The target is a putative molybdenum cofactor guanylyltransferase from Pseudidiomarina.

Target sequence: MAVTGLILAGGASRRMGQDKALLQVAGQTQLQRTIRIVRHAGCEQVVVSRNSEGFVMDKVANLGPLGGLLSALPHCTHERILLLPVDMPLLSSAALEYLLQQPSPGYFAASRMPCVLPNTEQLRAYLTQQLEQQDGDRSVGGVLQHLGAHRYEWPEMHQLQNTNTPQQWQQALTFLGEQA

Starting minibinder sequence: MSAERIFERAVEFVESSEDLEEALRRSRRKAEELRALGDPEAEQLAEALEFLAGLLRDPPRDGRPLEIYFVYPDGRVLEYEMEDPEAFRRRLRR

Predicted structure:
């Protein structure tokens, strides 16, 4: 069953002071590594959202990951979307394969991303509504709750860690056998 | 310039190299120059060059075509389509 892999890879991180997507791990950028696990998990199309501020339609707003999601949806061609951020250097294709084999929509209990979402008008309408409202819910958790997404467990929970600081990146590199 | 032209220009730049080592060196240097300009189109070309260089270093070996779309805040979409990524590496001469 064909799936679009949608990677949220906005520009420079405020906490890191540099573009996390371009950080080097074993001679590859973190973005390239993320694309590889997504393809290995079985996604035929990969879409990379470089929308760091979550712009939607000509509006400038801090819309976060949902803005990046909504702006990329027109380019996602398959009925299911595997959504994940670029800042998970320990994430494995095995975790993604497992998630894709489960009833969808779904996510892991330890983290709201990666997750599998339906590419439907219901999703687009929800995102549009929340992003247009001043008090709208801008979280991925809100999307998952709205869709009634299933929650799954992954035994290697360290793979689901986001890296938001230079120290967290260094810890991930040490685990992978890399020194920054 | 159009999104198709940016990716095509990056491929042409890489393929004009004499061998793999030169392609990698030239792409890194050019990407640094382009990012220094601070222009969104230059940054998109730099990213295409860096992506192609990484692909040359370690192409996917799953036998599948590469089809990747980059969606930017300015509305540009760059399509990185390559039917045979391993063949792309082989086209570079020593």
């Amino acid at each position: 069953m064909a799936v679009t892999g949608l990677i949220l890879a906005g520009g420079a991180s405020r906490r890191m002071g540099q573009d996390k997507a371009l950080l080097q791990v074993a001679g590859q950028t973190q973005l390239q590594r993320t694309i590889r696990i997504v393809r290995h998990a079985g996604c035929e199309q990969v879409v990379v959202s470089r929308n760091s501020e979550g712009f939607v339609m000509d509006k400038v707003a801090n819309l976060g990951p949902l803005g990046g999601l909504l702006s990329a949806l027109p380019h996602c061609t398959h009925e299911r979307i595997l959504l994940l951020p670029v800042d998970m250097p320990l994430l494995s294709s095995a975790a993604l394969e497992y998630l894709l084999q489960q009833p969808s929509p779904g996510y892991f209990a330890a983290s709201r991303m990666p997750c599998v979402l339906p590419n439907t008008e219901q999703l687009r309408a929800y995102l549009t509504q929340q992003l247009e409202q001043q008090d709208g819910d801008r979280s991925v958790g809100g999307v998952l709750q709205h869709l009634g997404a299933h929650r799954y467990e992954w035994p290697e929970m360290h793979q689901l860690q986001n890296t938001n600081t230079p120290q967290q990146w260094q810890q991930a590199l040490t685990f992978l056998g890399e020194q920054a | 310039m159009s999104a198709e032209r940016i990716f095509e220009r990056a491929v042409e730049f890489v393929e004009s190299s004499e061998d793999l080592e030169e392609a990698l060196r030239r792409s890194r240097r050019k990407a640094e120059e382009l990012r220094a300009l601070g222009d969104p189109e230059a940054e998109q070309l730099a990213e295409a060059l860096e992506f192609l260089a990484g692909l040359l270093r370690d192409p996917p070996r799953d036998g599948r075509p590469l089809e990747i779309y980059f969606v930017y805040p300015d509305g540009r979409v760059l399509e990185y389509e390559m039917e045979d990524p391993e063949a792309f590496r082989r086209r570079l001469r020593r």

Every structure and every gain or loss described here is computed, not measured.

With R35I+Y72D, the binder is expected to bind far less tightly than the starting design, our first incumbent. Binder Tyr72 normally rests against target Arg50, while binder Arg35 only grazes target Leu22. The mutant has no reliable pose. Aspartate could in principle pair with arginine, so the ring's packing may matter more than charge, though either mutation could be responsible.

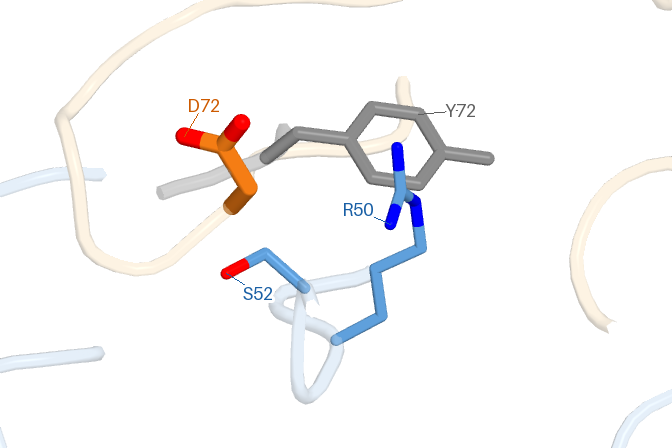
Y72D near target Arg50 and Ser52, with the old side chain gray, the new one orange and target residues blue. Here and below, any dashes link polar atoms that lie close in one sampled model; some don't hold up in repeat predictions, and the text doesn't count them.

Grafting V71P+V77S onto the incumbent greatly loosens its predicted grip. Both valines touch target His75, and the backbone of binder Val71 hydrogen-bonds to target Val48 and Arg50. Proline lacks the amide hydrogen that such strand pairing uses, which plausibly explains why the mutant cannot be placed with confidence.

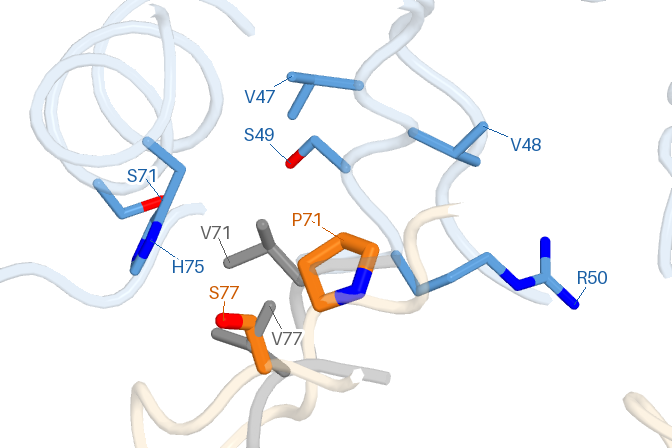
V71P+V77S overlaid on the incumbent's pose, near target Val48, Arg50 and His75.

The computed verdict on F51Q+D62W is reduced binding. Binder Phe51 lies against target Gln32, and binder Asp62 forms a salt bridge with target Arg39. Their replacements hardly reach the target, and the binder's Asp58 and Arg64 also lose hydrogen bonds, suggesting a disturbance along their loop.

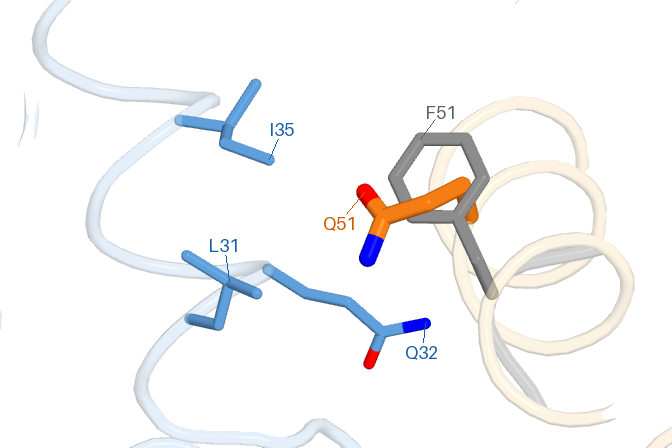
F51Q near target Leu31, Gln32 and Ile35.

The mutant L55K+R64Y is predicted to be strongly destabilizing for binding. Binder Leu55 only brushes target Gln32, whereas binder Arg64 hydrogen-bonds to the backbone of target Arg39 despite their like charges. Losing that bond may matter, but there is no trustworthy pose to check.

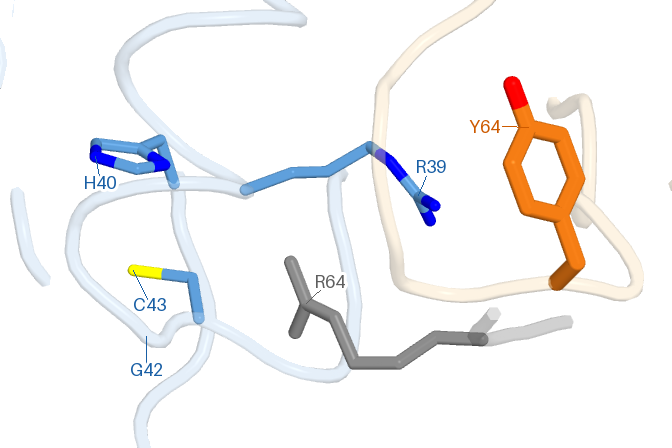
R64Y overlaid on the incumbent's pose, near target Arg39 and His40.

With F51G+P60F, the binder is expected to bind much less tightly. Its new Phe60 leans on target Arg39, which proline scarcely reached, but its Gly51 loses hold of target Gln32 and its Asp62 salt bridge disappears. Glycine may also weaken the binder's third helix.

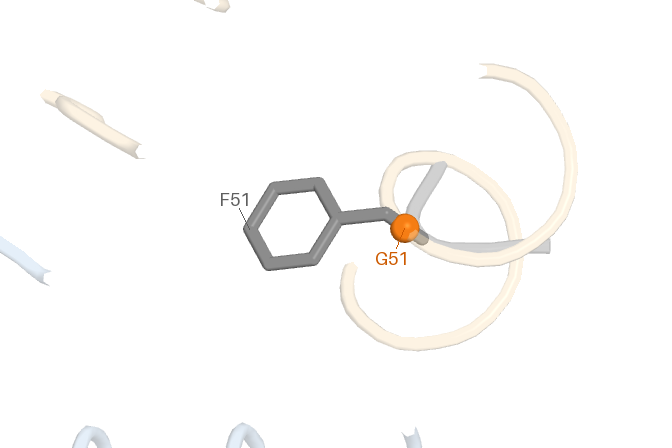
F51G, with the incumbent overlaid on the mutant's pose and no target residue close enough to draw.

Adding F51H+R64L to the incumbent sharply loosens its modelled grip, leaving no dependable pose. Histidine puts a smaller, more polar ring where the binder met target Gln32, and leucine's side chain cannot hydrogen-bond to the backbone of target Arg39. Either could contribute.

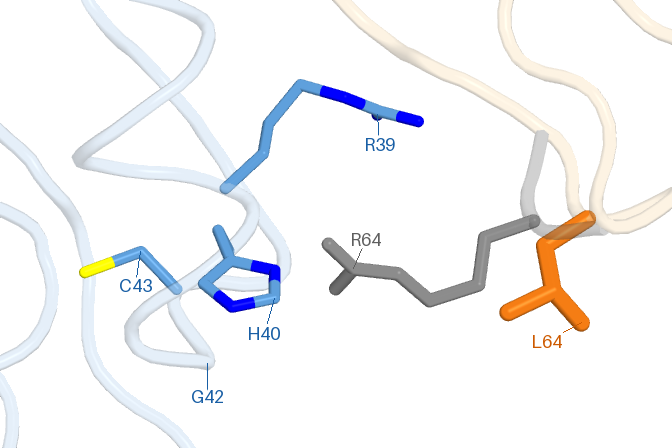
R64L overlaid on the incumbent's pose, near target Arg39 and Gly42.

The predicted verdict on R35K+R64F is greatly reduced binding, and the mutant's placement is uncertain. Lysine preserves the charge near target Leu22, while phenylalanine cannot reproduce arginine's bond to target Arg39. Suspicion falls on binder position 64, although it has not been changed alone.

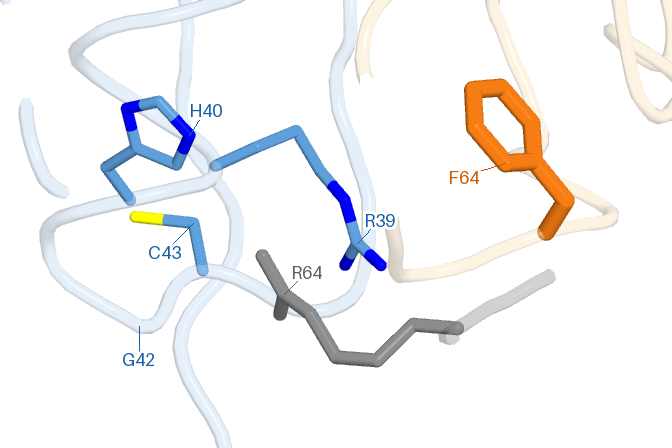
R64F near target Arg39, His40 and Cys43.

The change L55A+D58E is computed to destabilize binding severely. Binder Asp58 sits against target Arg36 and bonds to it through its own backbone. Glutamate keeps the charge but adds length, while alanine trims a helix residue with little target contact. No convincing pose emerges to separate these effects.

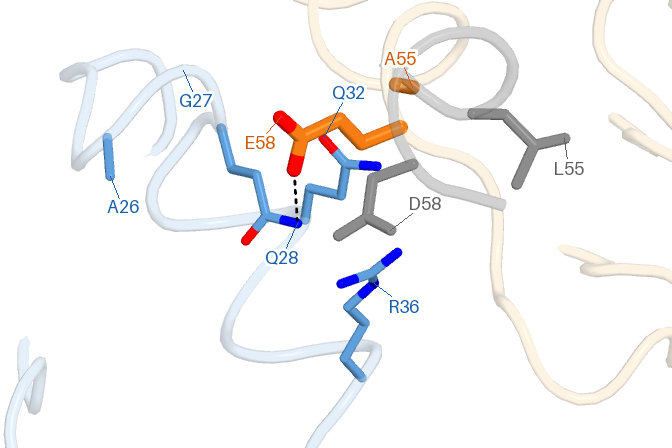
L55A+D58E near target Gln28, Gln32 and Arg36.

With R61L+Y69N, the binder is expected to bind more tightly, and this mutant becomes the incumbent. Binder Asn69 keeps the backbone pairing with target Val46 and Val48, gives up tyrosine's packing against target Gln45, and hydrogen-bonds to the backbone of target His75. A small polar residue may suit this spot. Binder position 61 has no steady contact before or after, but contacts shift elsewhere, so the credit is uncertain.

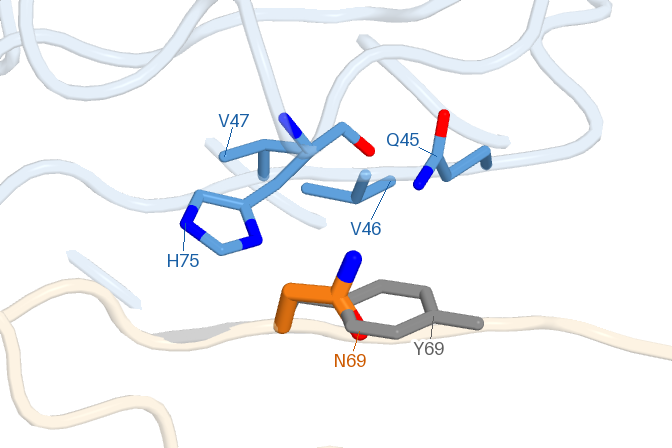
Y69N near target Gln45, Val47 and His75.

Grafting E47Q+D58L onto the new incumbent greatly weakens its predicted hold. The binder's Glu47 and Asp58 form salt bridges with target Arg50 and Arg36, respectively. With both acids gone there is no reliable pose, consistent with these arginines favoring negatively charged partners.

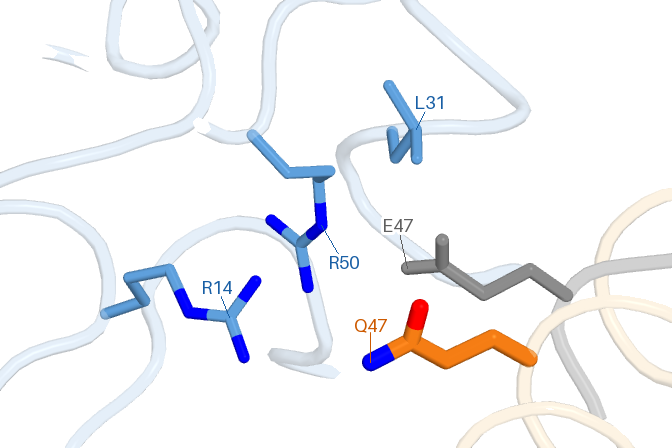
E47Q overlaid on the incumbent's pose, near target Arg14, Leu31 and Arg50.

The modelled verdict on L66V+V71Q is much weaker binding. Binder Val66 loses leucine's contact with target Arg39, and a salt bridge from binder Arg64 to target Glu44 goes too. Binder Gln71 keeps the strand pairing and adds contact with target Ser71 and Ala72, which apparently does not compensate.

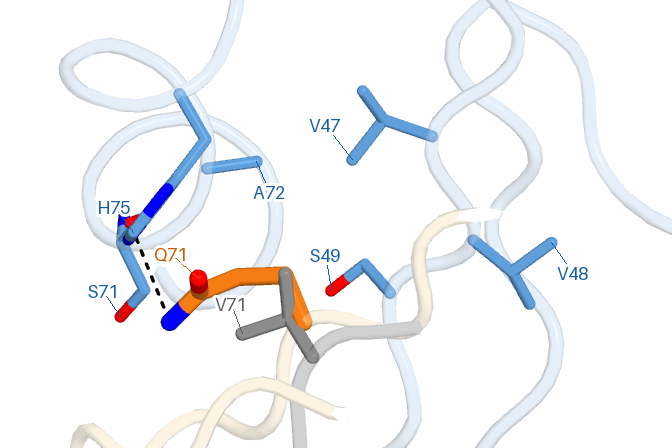
V71Q near target Ser71, Ala72 and His75.

The mutant E67T+V77S is predicted to be stabilizing for binding, and both mutations carry forward. Binder Thr67 keeps glutamate's backbone bonds to target Glu44 and Val46, while binder Ser77 largely lets go of target His75. Threonine's preference for strands, or the removal of a negative charge near target Glu44, may help. Elsewhere, binder Leu61 gains contact with target His40 and binder Asp58 loses its salt bridge.

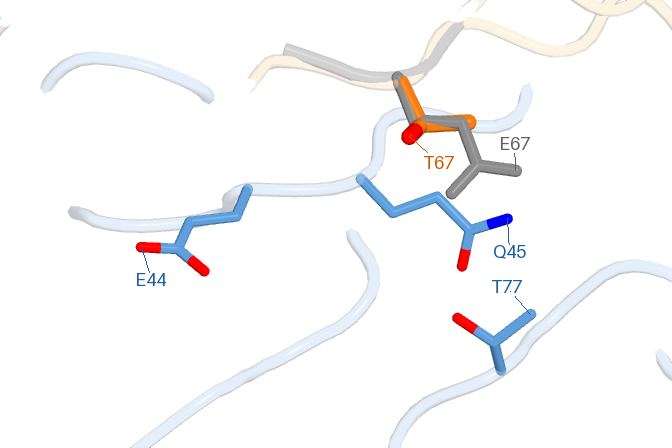
E67T near target Glu44, Gln45 and Thr77.

With F51V+L66F, binding is expected to be less tight. Binder Phe51 now rests on target Ile35, a contact valine does not sustain. Binder Phe66 retains contact with target Arg39 and adds target Val46, but the new packing seems not to repay the loss.

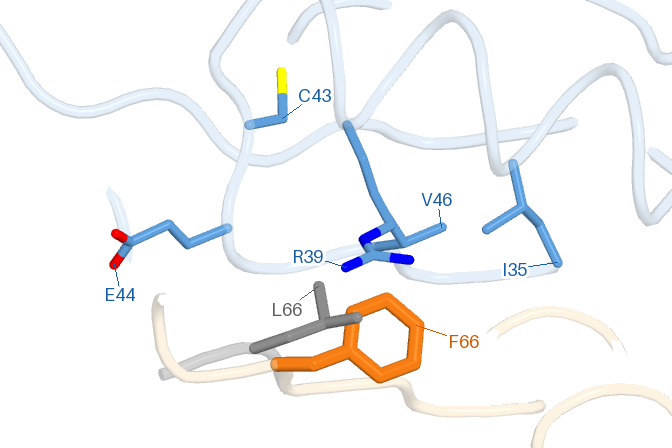
L66F near target Ile35, Arg39 and Val46.

Grafting P60D+P73G onto the incumbent improves its predicted grip, and both mutations are kept. Binder position 60 only skims target His40 either way, and binder Gly73 gives up proline's packing against target Asn51, so local contacts do not explain the gain. Removing prolines may let the loops settle differently: binder Asp62 regains its salt bridge to target Arg39, and binder Asp58 hydrogen-bonds to target His40.

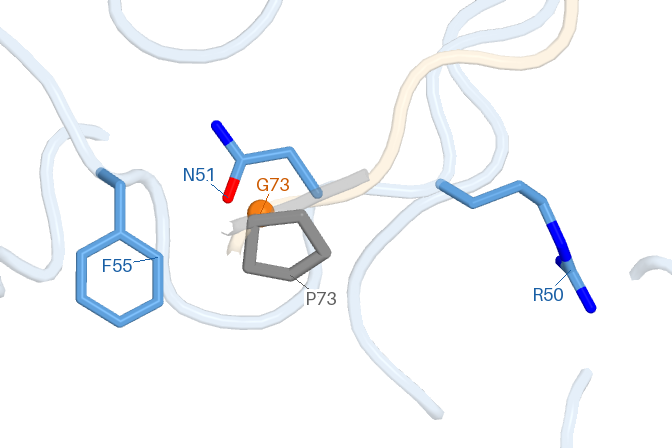
P73G near target Arg50, Asn51 and Phe55.

The computed verdict on D62Y+F70M is sharply reduced binding. Binder Met70 still covers target Val48 and also reaches target Arg50. Binder Tyr62, however, loses both the salt bridge and the backbone bond to target Arg39, and neighboring loop hydrogen bonds vanish, making it the likelier cause.

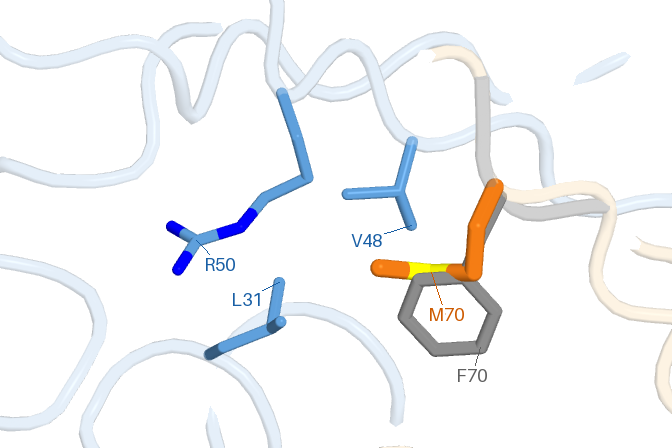
F70M near target Leu31, Val48 and Arg50.

The change D58H+V71L is modelled as destabilizing for binding. Binder His58 trades aspartate's salt bridge to target Arg36 and bond to target His40 for a hydrogen bond to target Gln28. Binder Leu71 stays paired and adds packing against target Val47 and Ala72, so the lost charge may outweigh the added surface.

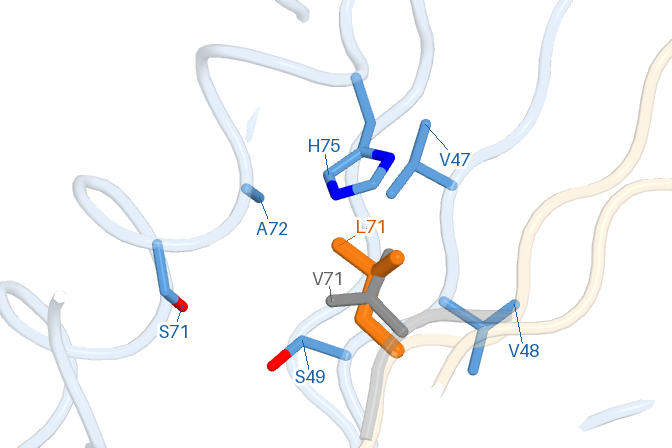
V71L near target Val47, Ala72 and His75.

With D62W+V71E, the binder is expected to bind far less tightly. Tryptophan forfeits the salt bridge to target Arg39. Binder Glu71 keeps its backbone bonds and adds a hydrogen bond to target Ser71, though tucking a charge against target Ala72 and His75 may carry its own cost.

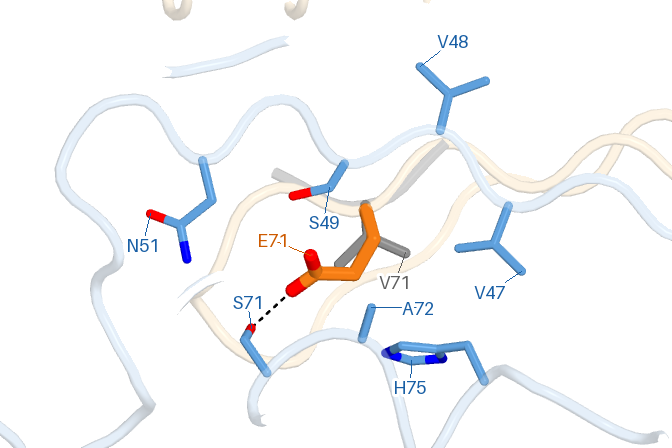
V71E near target Ser71, Ala72 and His75.

Adding T67F+D74M to the incumbent greatly loosens its computed grip, and no credible pose results. Binder Asp74 has no steady target contact, whereas binder Thr67 lies in the paired strand against target Gln45. A bulky ring might crowd that pairing, though an effect of methionine on the binder's loop cannot be excluded.

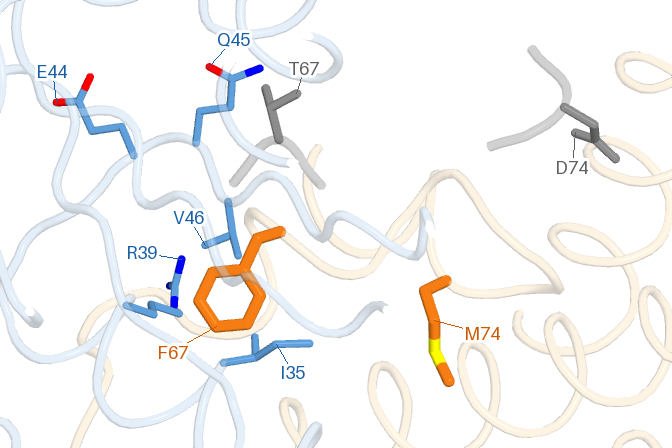
T67F+D74M overlaid on the incumbent's pose, near target Glu44, Gln45 and Val46.

The best design carries P60D+R61L+E67T+Y69N+P73G+V77S and is predicted to bind far better than the start, with a confidently modelled interface.

Final sequence: MSAERIFERAVEFVESSEDLEEALRRSRRKAEELRALGDPEAEQLAEALEFLAGLLRDPDLDGRPLTINFVYGDGRSLEYEMEDPEAFRRRLRR

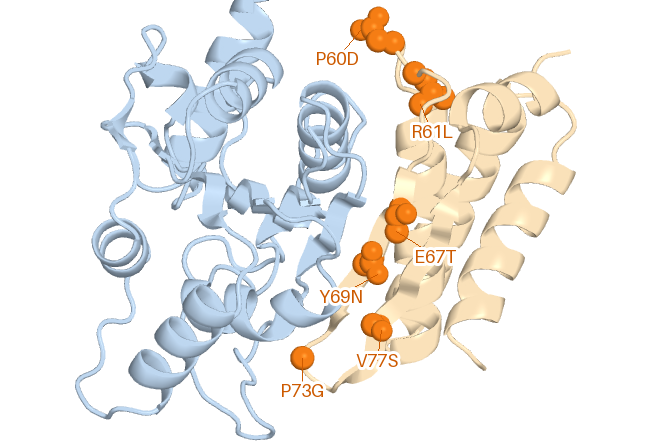
The final complex, with the target pale blue, the binder pale orange and side chains that differ from the start as orange spheres.

The predictions favor a binder strand whose positions 67, 69 and 71 pair with the backbone of target Glu44, Val46, Val48 and Arg50. Compact side chains suit it, here threonine, asparagine and valine. Alongside them, the binder's Ile68, Phe70 and Tyr72 supply hydrophobic or aromatic packing against target Val46, Val48 and Arg50.

Around that strand, they favor acids at binder positions 47, 58 and 62, facing target Arg50, Arg36 and Arg39. They also favor keeping binder Phe51 against target Ile35, and the binder's Arg64 and Leu66 against target Arg39.

Because mutations came in pairs, the cautions for single positions are inferences. The predictions argue against proline in the paired strand, removing those acids, shrinking the binder's Phe51 or replacing its Arg64. Extra contact from a larger residue at binder position 71 never comes with a predicted gain when a salt bridge is lost alongside it.